A lone arginine stands out among the isoleucines and tyrosines of this helical site on a tetratricopeptide repeat protein from Fischerella thermalis. The binder is a nanobody, numbered straight along its chain rather than by an antibody scheme. Every structure and binding change here is a computed prediction, unconfirmed by measurement.

The target: MNRGIAYYRQGKYDLAIADYNQTLSINSKSVDAYINRGIAYRRQGKYKLAIADYHRAISFTNTTCHTAFYQNKSDHT

The starting nanobody, our first working design: EVQLVESGGGLVQPGGSLRLSCAASGRTSSVFVRGWFRQAPGQEREFVALIDLDNGVTDYSDSAKGRFTISRDNAKNTVYLQMNSLKPEDTGVYFCAAKTYGPNSPPYWGQGTQVTVSS

Modelled complex:
């Protein structure tokens, strides 16, 4: 994810999105990756893709999925 | 840093209408998306509608399409949810949300307003 942010700041939005996609393939509920990908999509003029990513990001932070996050961590102990 | 206050909830009969309001205050200049979510008892909070404040592009859940309309008044820092053709399954607490720029900032939430659709 940090590499994708650096690409975004350089205006390399396709490379930024590729790094955010990799983050999401590992963690499909990464709030930050959805927000960052949505912001990159908006810079590319892909507004419907951007708002869909914002929806996903907000949905995952507003649930008791914090409990699910703890469940995943507990499964590794 | 951003405070959100919902209003306009209440008791309404099936087929009725309500208009929810969400006023934002504080450091609102960095808010770029606003929206509405709802939560029925025993269920997870569910997406209803979003609006991108820069370009006005909207998104709706399947259950909201054709019945609900999100809109904004940028001068008042307020977004609205017009809810028509209300059904008992629309019952729940409606929360407004706001997201600011920045990769690690959580969204802001209001305290919620109750909507009850019952005969």
């Amino acid at each position: 994810m940090n590499r994708g942010i650096a690409y975004y700041r350089q205006g390399k939005y396709d490379l930024a999105i590729a790094d955010y996609n990799q983050t999401l393939s590992i963690n499909s509920k990464s709030v930050d990756a959805y927000i960052n990908r949505g912001i990159a999509y908006r810079r590319q003029g892909k507004y419907k893709l951007a708002i869909a990513d914002y929806h996903r990001a907000i949905s995952f932070t507003n649930t008791t999925c914090h409990t699910a996050f703890y469940q995943n961590k507990s499964d590794h102990t | 840093e951003v405070q959100l206050v919902e209003s306009g909830g209440g008791l309404v009969q099936p087929g009725g209408s309500l208009r929810l309001s969400c006023a934002a205050s504080g450091r609102t200049s960095s808010v770029f998306v606003r929206g509405w979510f709802r939560q029925a008892p025993g269920q997870e909070r569910e997406f209803v509608a979003l609006i991108d404040l820069d370009n006005g592009v909207t998104d709706y859940s399947d259950s909201a399409k054709g019945r609900f309309t999100i809109s904004r008044d940028n001068a008042k820092n307020t977004v609205y949810l017009q809810m028509n053709s209300l059904k008992p399954e629309d019952t729940g607490v409606y929360f407004c949300a706001a997201k600011t720029y920045g990769p690690n900032s959580p969204p802001y939430w209001g305290q919620g307003t109750q909507v009850t659709v019952s005969s």

## L50F

The binder's L50, in CDR2, rests against target I51, Y54 and H55. With L50F, binding is predicted to weaken. The mutant cannot be placed reliably on the target, and a rigid ring may be too bulky here.

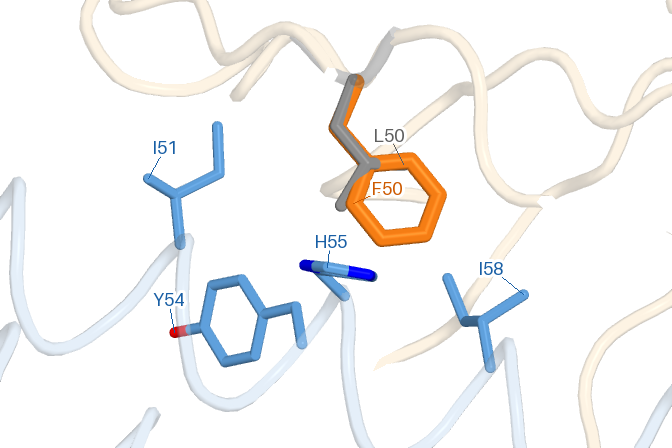
L50F overlaid on the earlier pose near target I51, Y54 and H55, with the old side chain gray, the new one orange and target residues blue. Dashes in these pictures mark polar contacts in a single prediction; the text follows the consensus of the predictions, so the two can differ.

## L50F, D52S and P107R

Alongside L50F come replacements of D52, which forms a salt bridge with target R42, and P107, which lies against target I58 and T61. If all three were made, predicted binding would suffer, and no trustworthy pose emerges. L50F is unfavorable alone, so we learn little about the other two.

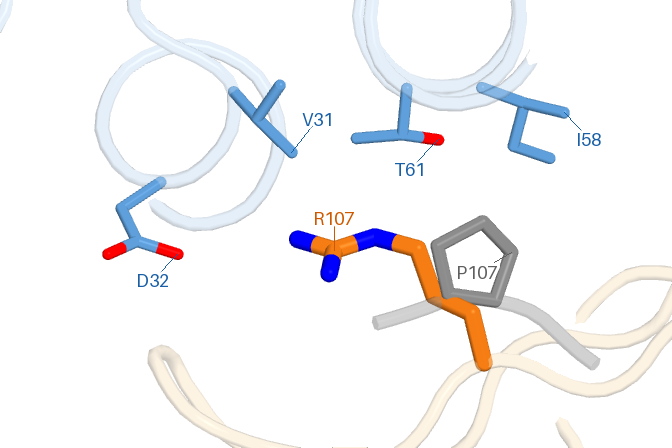
P107R overlaid on the earlier pose near target V31, I58 and T61.

## F32W, L50S and N104H

In the binder, F32 meets target Y54, L50 covers target I51, Y54 and H55, and N104 grazes target D32. This mutant's predicted interaction is weaker than the working design's, and its placement is uncertain. Serine would give up leucine's nonpolar surface, though any of the three could be responsible.

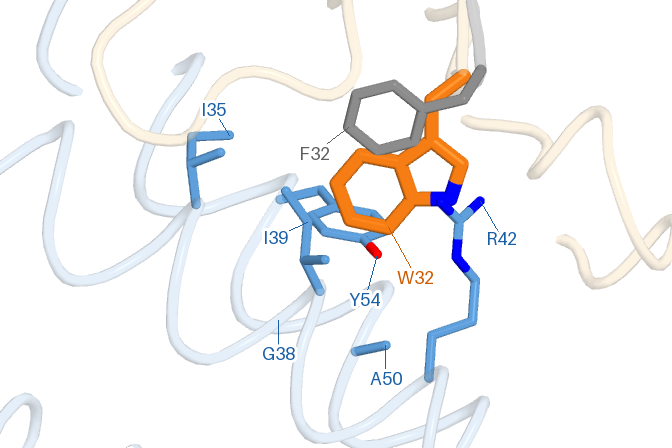
F32W overlaid on the earlier pose near target I39, R42 and Y54.

## F32L, D54N and V57N

The binder's F32 touches target Y54, its D54 pairs with target R42, and its V57 leans on target Y47. The mutant is judged a poorer binder in the model, with no dependable pose. It gives up a ring, a charge and a nonpolar contact at once, so the cause is unclear.

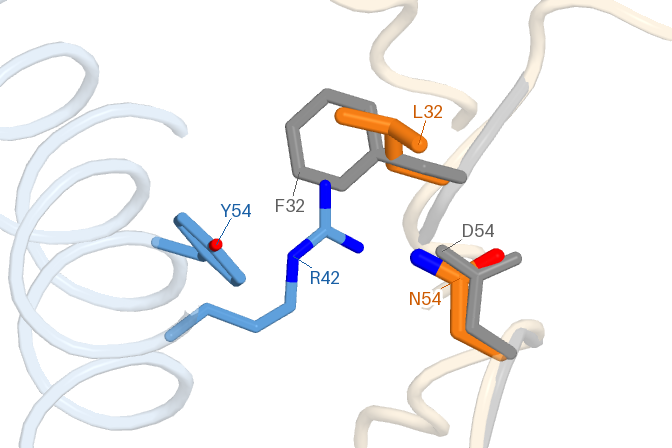
F32L and D54N overlaid on the earlier pose beside target R42 and Y54.

## P107H

Here the CDR3 proline against target I58 and T61 is replaced alone. P107H is predicted to be detrimental, and the complex is poorly defined. Proline may both brace the loop and offer a compact surface that histidine cannot match.

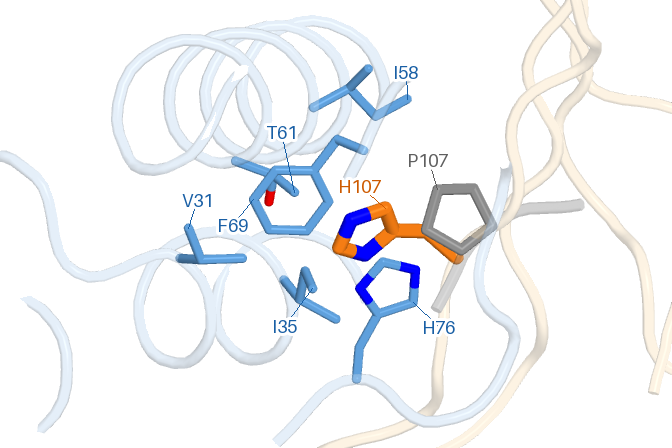
P107H with target V31, I35, I58 and T61.

## V33T

The binder's V33, in CDR1, only brushes target Y54 and I58. The V33T mutant is predicted to bind less well, and no clear pose is found. Such light contacts hardly explain this; perhaps a hydroxyl is unwelcome in a nonpolar spot.

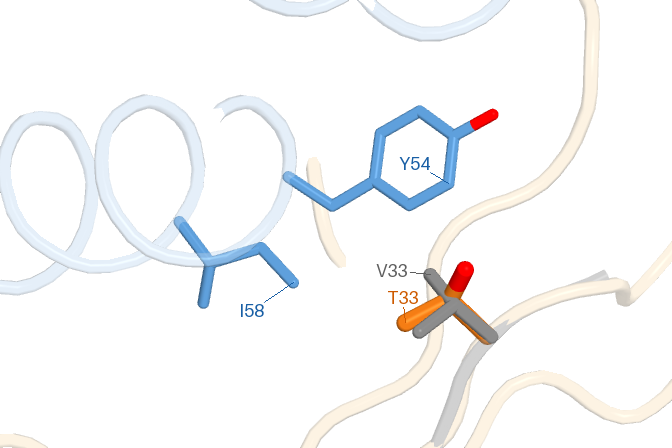
V33T overlaid on the earlier pose near target Y54 and I58.

## P103G

The CDR3 residue P103 is just within reach of target D32. With P103G, binding is expected to weaken. The pose is unresolved, but exchanging the most constrained residue for the most flexible could loosen the loop.

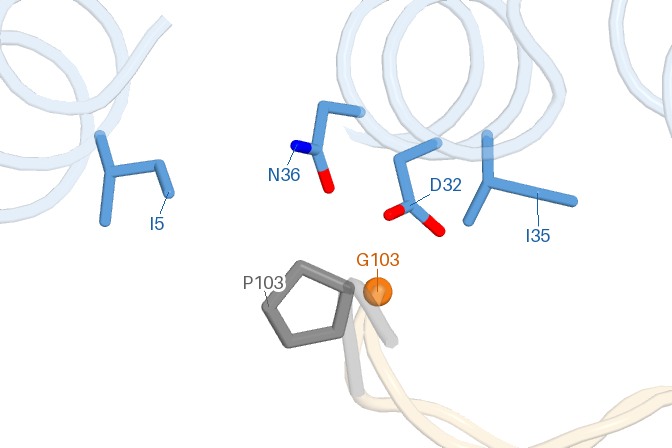
P103G overlaid on the earlier pose near target D32 and I35.

## D52F

This replacement isolates the binder's D52, a salt-bridge partner of target R42. Computed binding would be compromised, and the model settles on no convincing arrangement. Losing the charge pair is a plausible reason, as is the added bulk.

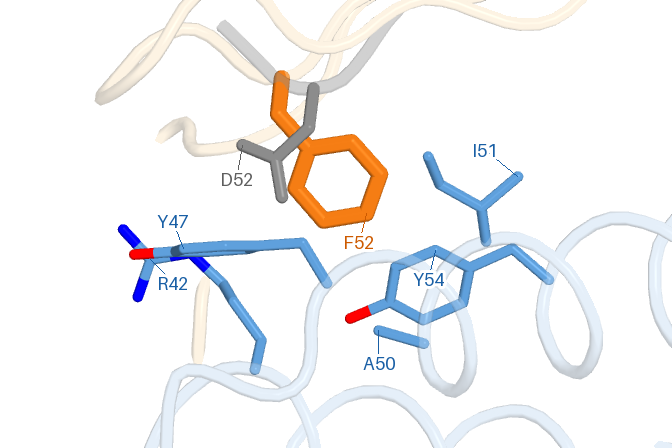
D52F with target R42, Y47, I51 and Y54.

## K99I

The binder's K99, in CDR3, lies against target I35 and I58. K99I makes the predicted interaction stronger and joins the working design. Isoleucine keeps both contacts and adds target Y54, probably suiting this greasy patch better than a charged lysine. Elsewhere, binder F32 reaches target I39 and binder A97 reaches target I58, while binder W109 leaves target N62.

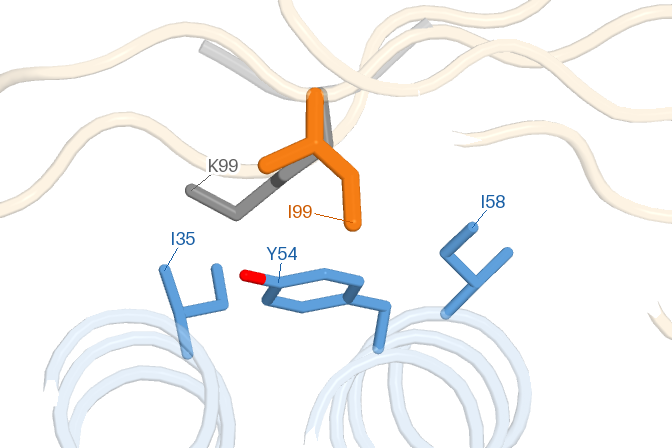
K99I with target I35, Y54 and I58, the old binder overlaid on the new pose.

## F32L, V33L and N104T

The binder's F32 now spans target I39 and Y54, V33 rests on that same tyrosine, and N104 skims target D32. The mutant's modelled binding is judged worse. On the binder, L32 keeps only target I39, L33 stays on target Y54, and T104 has no lasting contact. The nanobody shifts toward target I5 and Y8, losing contacts with target H55 and the salt bridge from binder D54 to target R42. Reshaping CDR1 may have unseated it.

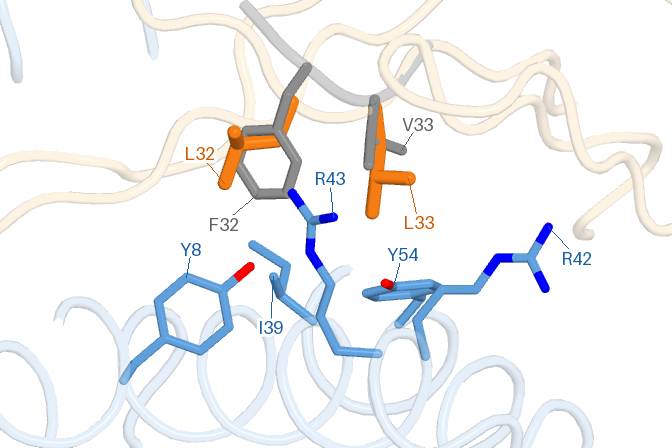
F32L and V33L near target I39, R42 and Y54, the old binder overlaid on the new pose.

## I99F

The binder's new I99 sits among target I35, Y54 and I58. I99F is predicted to harm binding, and it yields no reliable pose. Being nonpolar seems insufficient here, since the space may take a branched chain but not a broad ring.

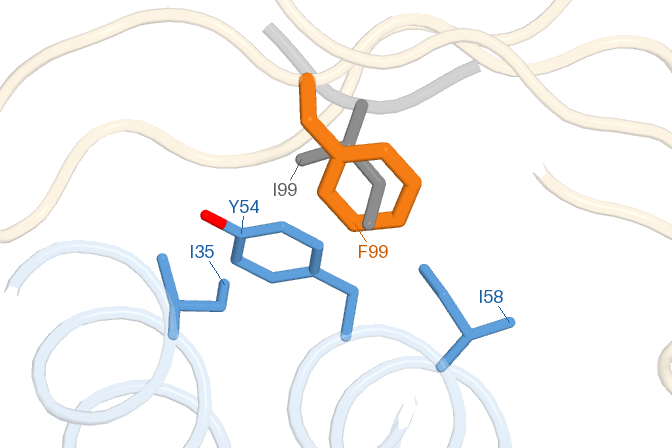
I99F with target I35, Y54 and I58.

## D59P

The binder's D59 lies against target I51 at the end of CDR2. The D59P mutant is expected to bind worse, and its position is left in doubt. Proline lacks a backbone NH and could distort the strand here.

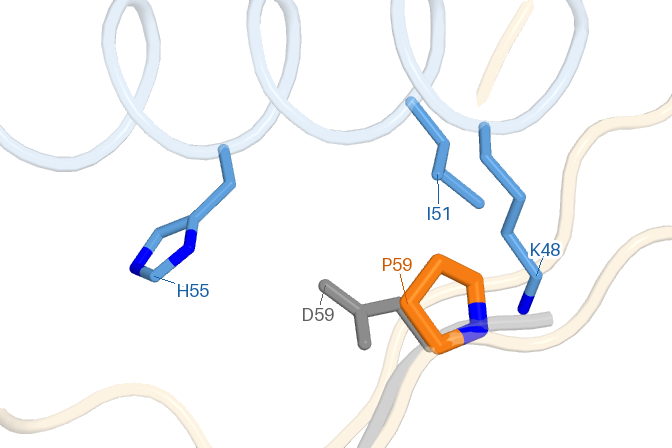
D59P overlaid on the earlier pose near target K48, I51 and H55.

## V57Y and P107M

The binder's V57 contacts target Y47, while P107 now covers target V31, I58 and T61. With both replaced, binding is predicted to weaken. In a shifted pose, Y57 trades target Y47 for I51, and M107 touches target I35 and I58 but not V31 or T61. Binder A97 also loses target I58. Both new side chains are larger, and either might push the nanobody out of place.

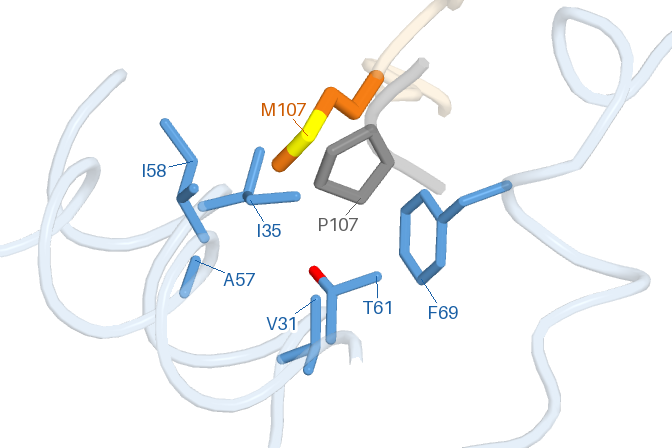
P107M with target V31, I35, I58 and T61.

## L50K, A97E and Y101S

The binder's L50 sits on target I51, Y54 and H55, and A97 on target I58. Its Y101 lies against target I39 and R42, hydrogen bonding to the arginine. Modelled binding would be severely compromised by these replacements, and no credible pose remains. Two charges land on largely nonpolar surface while a ring disappears, and any of these could be costly.

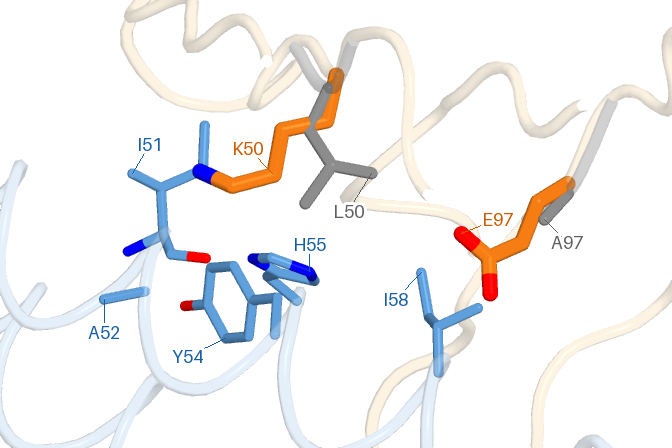
L50K and A97E overlaid on the earlier pose near target I51, Y54, H55 and I58.

## V31I and D54E

The binder's V31 has no consistent target contact, and its D54 forms a salt bridge with target R42. The pair makes the predicted interaction much stronger, and both replacements enter the working design. I31 still makes no regular contact, and E54 lies against target R42 without the salt bridge. Binder R45 gains a backbone hydrogen bond to target N62. These changes do not readily explain so large a gain, and neither replacement can claim it alone.

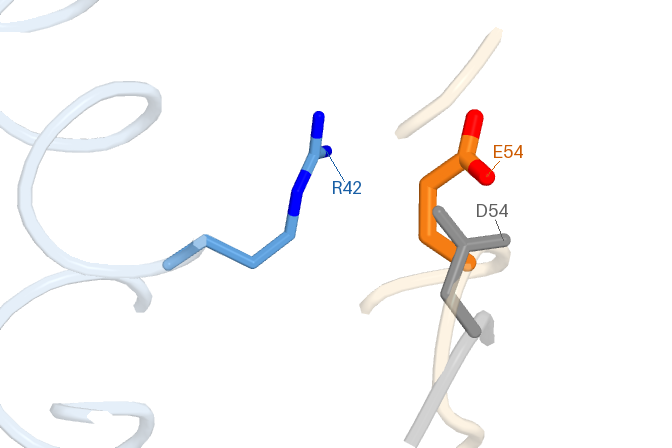
D54E beside target R42.

## S29F

The binder's S29, in CDR1, has no stable hold on the target. Predicted binding of S29F is judged about equivalent, so serine stays. The ring finds no steady partner either. The backbone hydrogen bond between binder R45 and target N62 disappears, suggesting that it matters little.

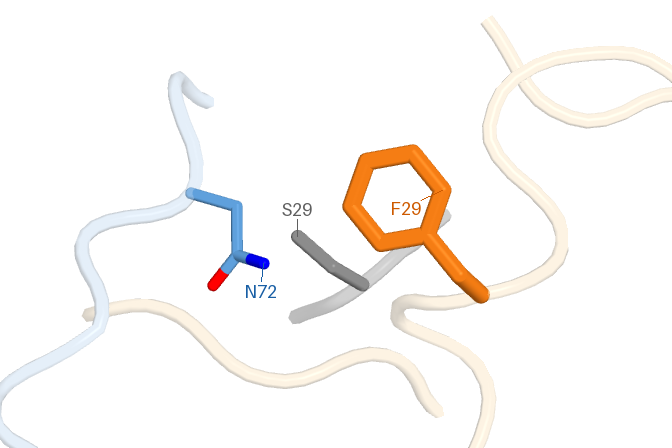
S29F with target N72.

## V57T, T58I and T100V

The binder's V57 rests on target Y47, T58 grazes target I51, and T100 has no persistent contact. Together the replacements are expected to benefit binding, and all three are carried forward. T57 keeps target Y47 and adds I51, while binder I58 and V100 touch no more than their predecessors. Threonine's valine-like shape may preserve the fit, but the credit belongs to the group.

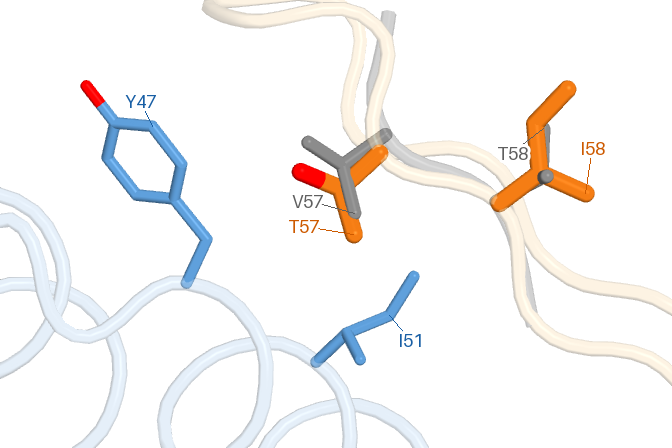
V57T and T58I with target Y47 and I51.

## A97F and Y101L

The binder's A97 touches target I58, and Y101 contacts target I39 and hydrogen bonds to R42. This mutant is predicted to bind far worse. F97 stays on target I58, but L101 loses target R42 and meets Y8, N36 and I39. The pose shifts, separating binder F32, L50 and T57 from target Y54, H55 and I51, respectively. Crowding at 97, the lost hydrogen bond, or both may be responsible.

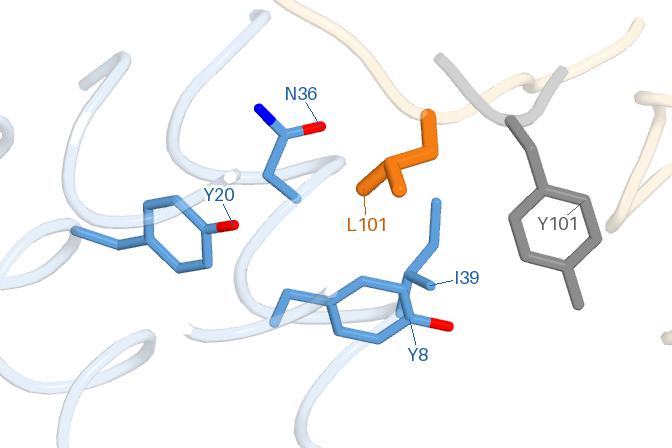
Y101L near target Y8, N36 and I39, the old binder overlaid on the new pose.

## What the target wants

The best design carries V31I, D54E, V57T, T58I, K99I and T100V. It is predicted to bind far better than the start, with a moderately confident interface.

Its sequence: EVQLVESGGGLVQPGGSLRLSCAASGRTSSIFVRGWFRQAPGQEREFVALIDLENGTIDYSDSAKGRFTISRDNAKNTVYLQMNSLKPEDTGVYFCAAIVYGPNSPPYWGQGTQVTVSS

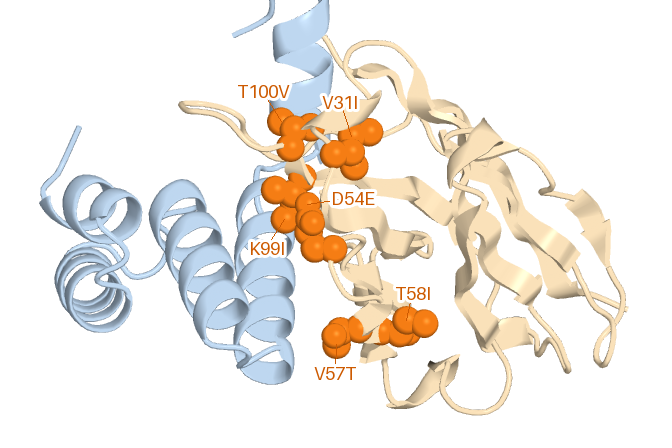
The final complex, with the target pale blue, the binder pale orange and side chains that differ from the start as orange spheres.

The predictions favor snug nonpolar side chains over target I35, I51, Y54 and I58. On the binder, that means isoleucine at 99 and leucine at 50, where phenylalanine fares worse in both cases, along with V33 and P107. Grouped replacements give weaker support for keeping F32 and a small residue at 97. Framework F37, F47 and W109 cover target H55 and I58, and R45 meets target N62, though none of these is varied.

Around target R42, the predictions favor keeping binder D52 and the hydrogen-bonding Y101, while glutamate serves at 54 without a salt bridge. Compact threonine at binder position 57 fits against target Y47 and I51. The modelled results argue against extra bulk or charge on the nonpolar patch, removing the binder's prolines at 103 and 107, and adding one at 59.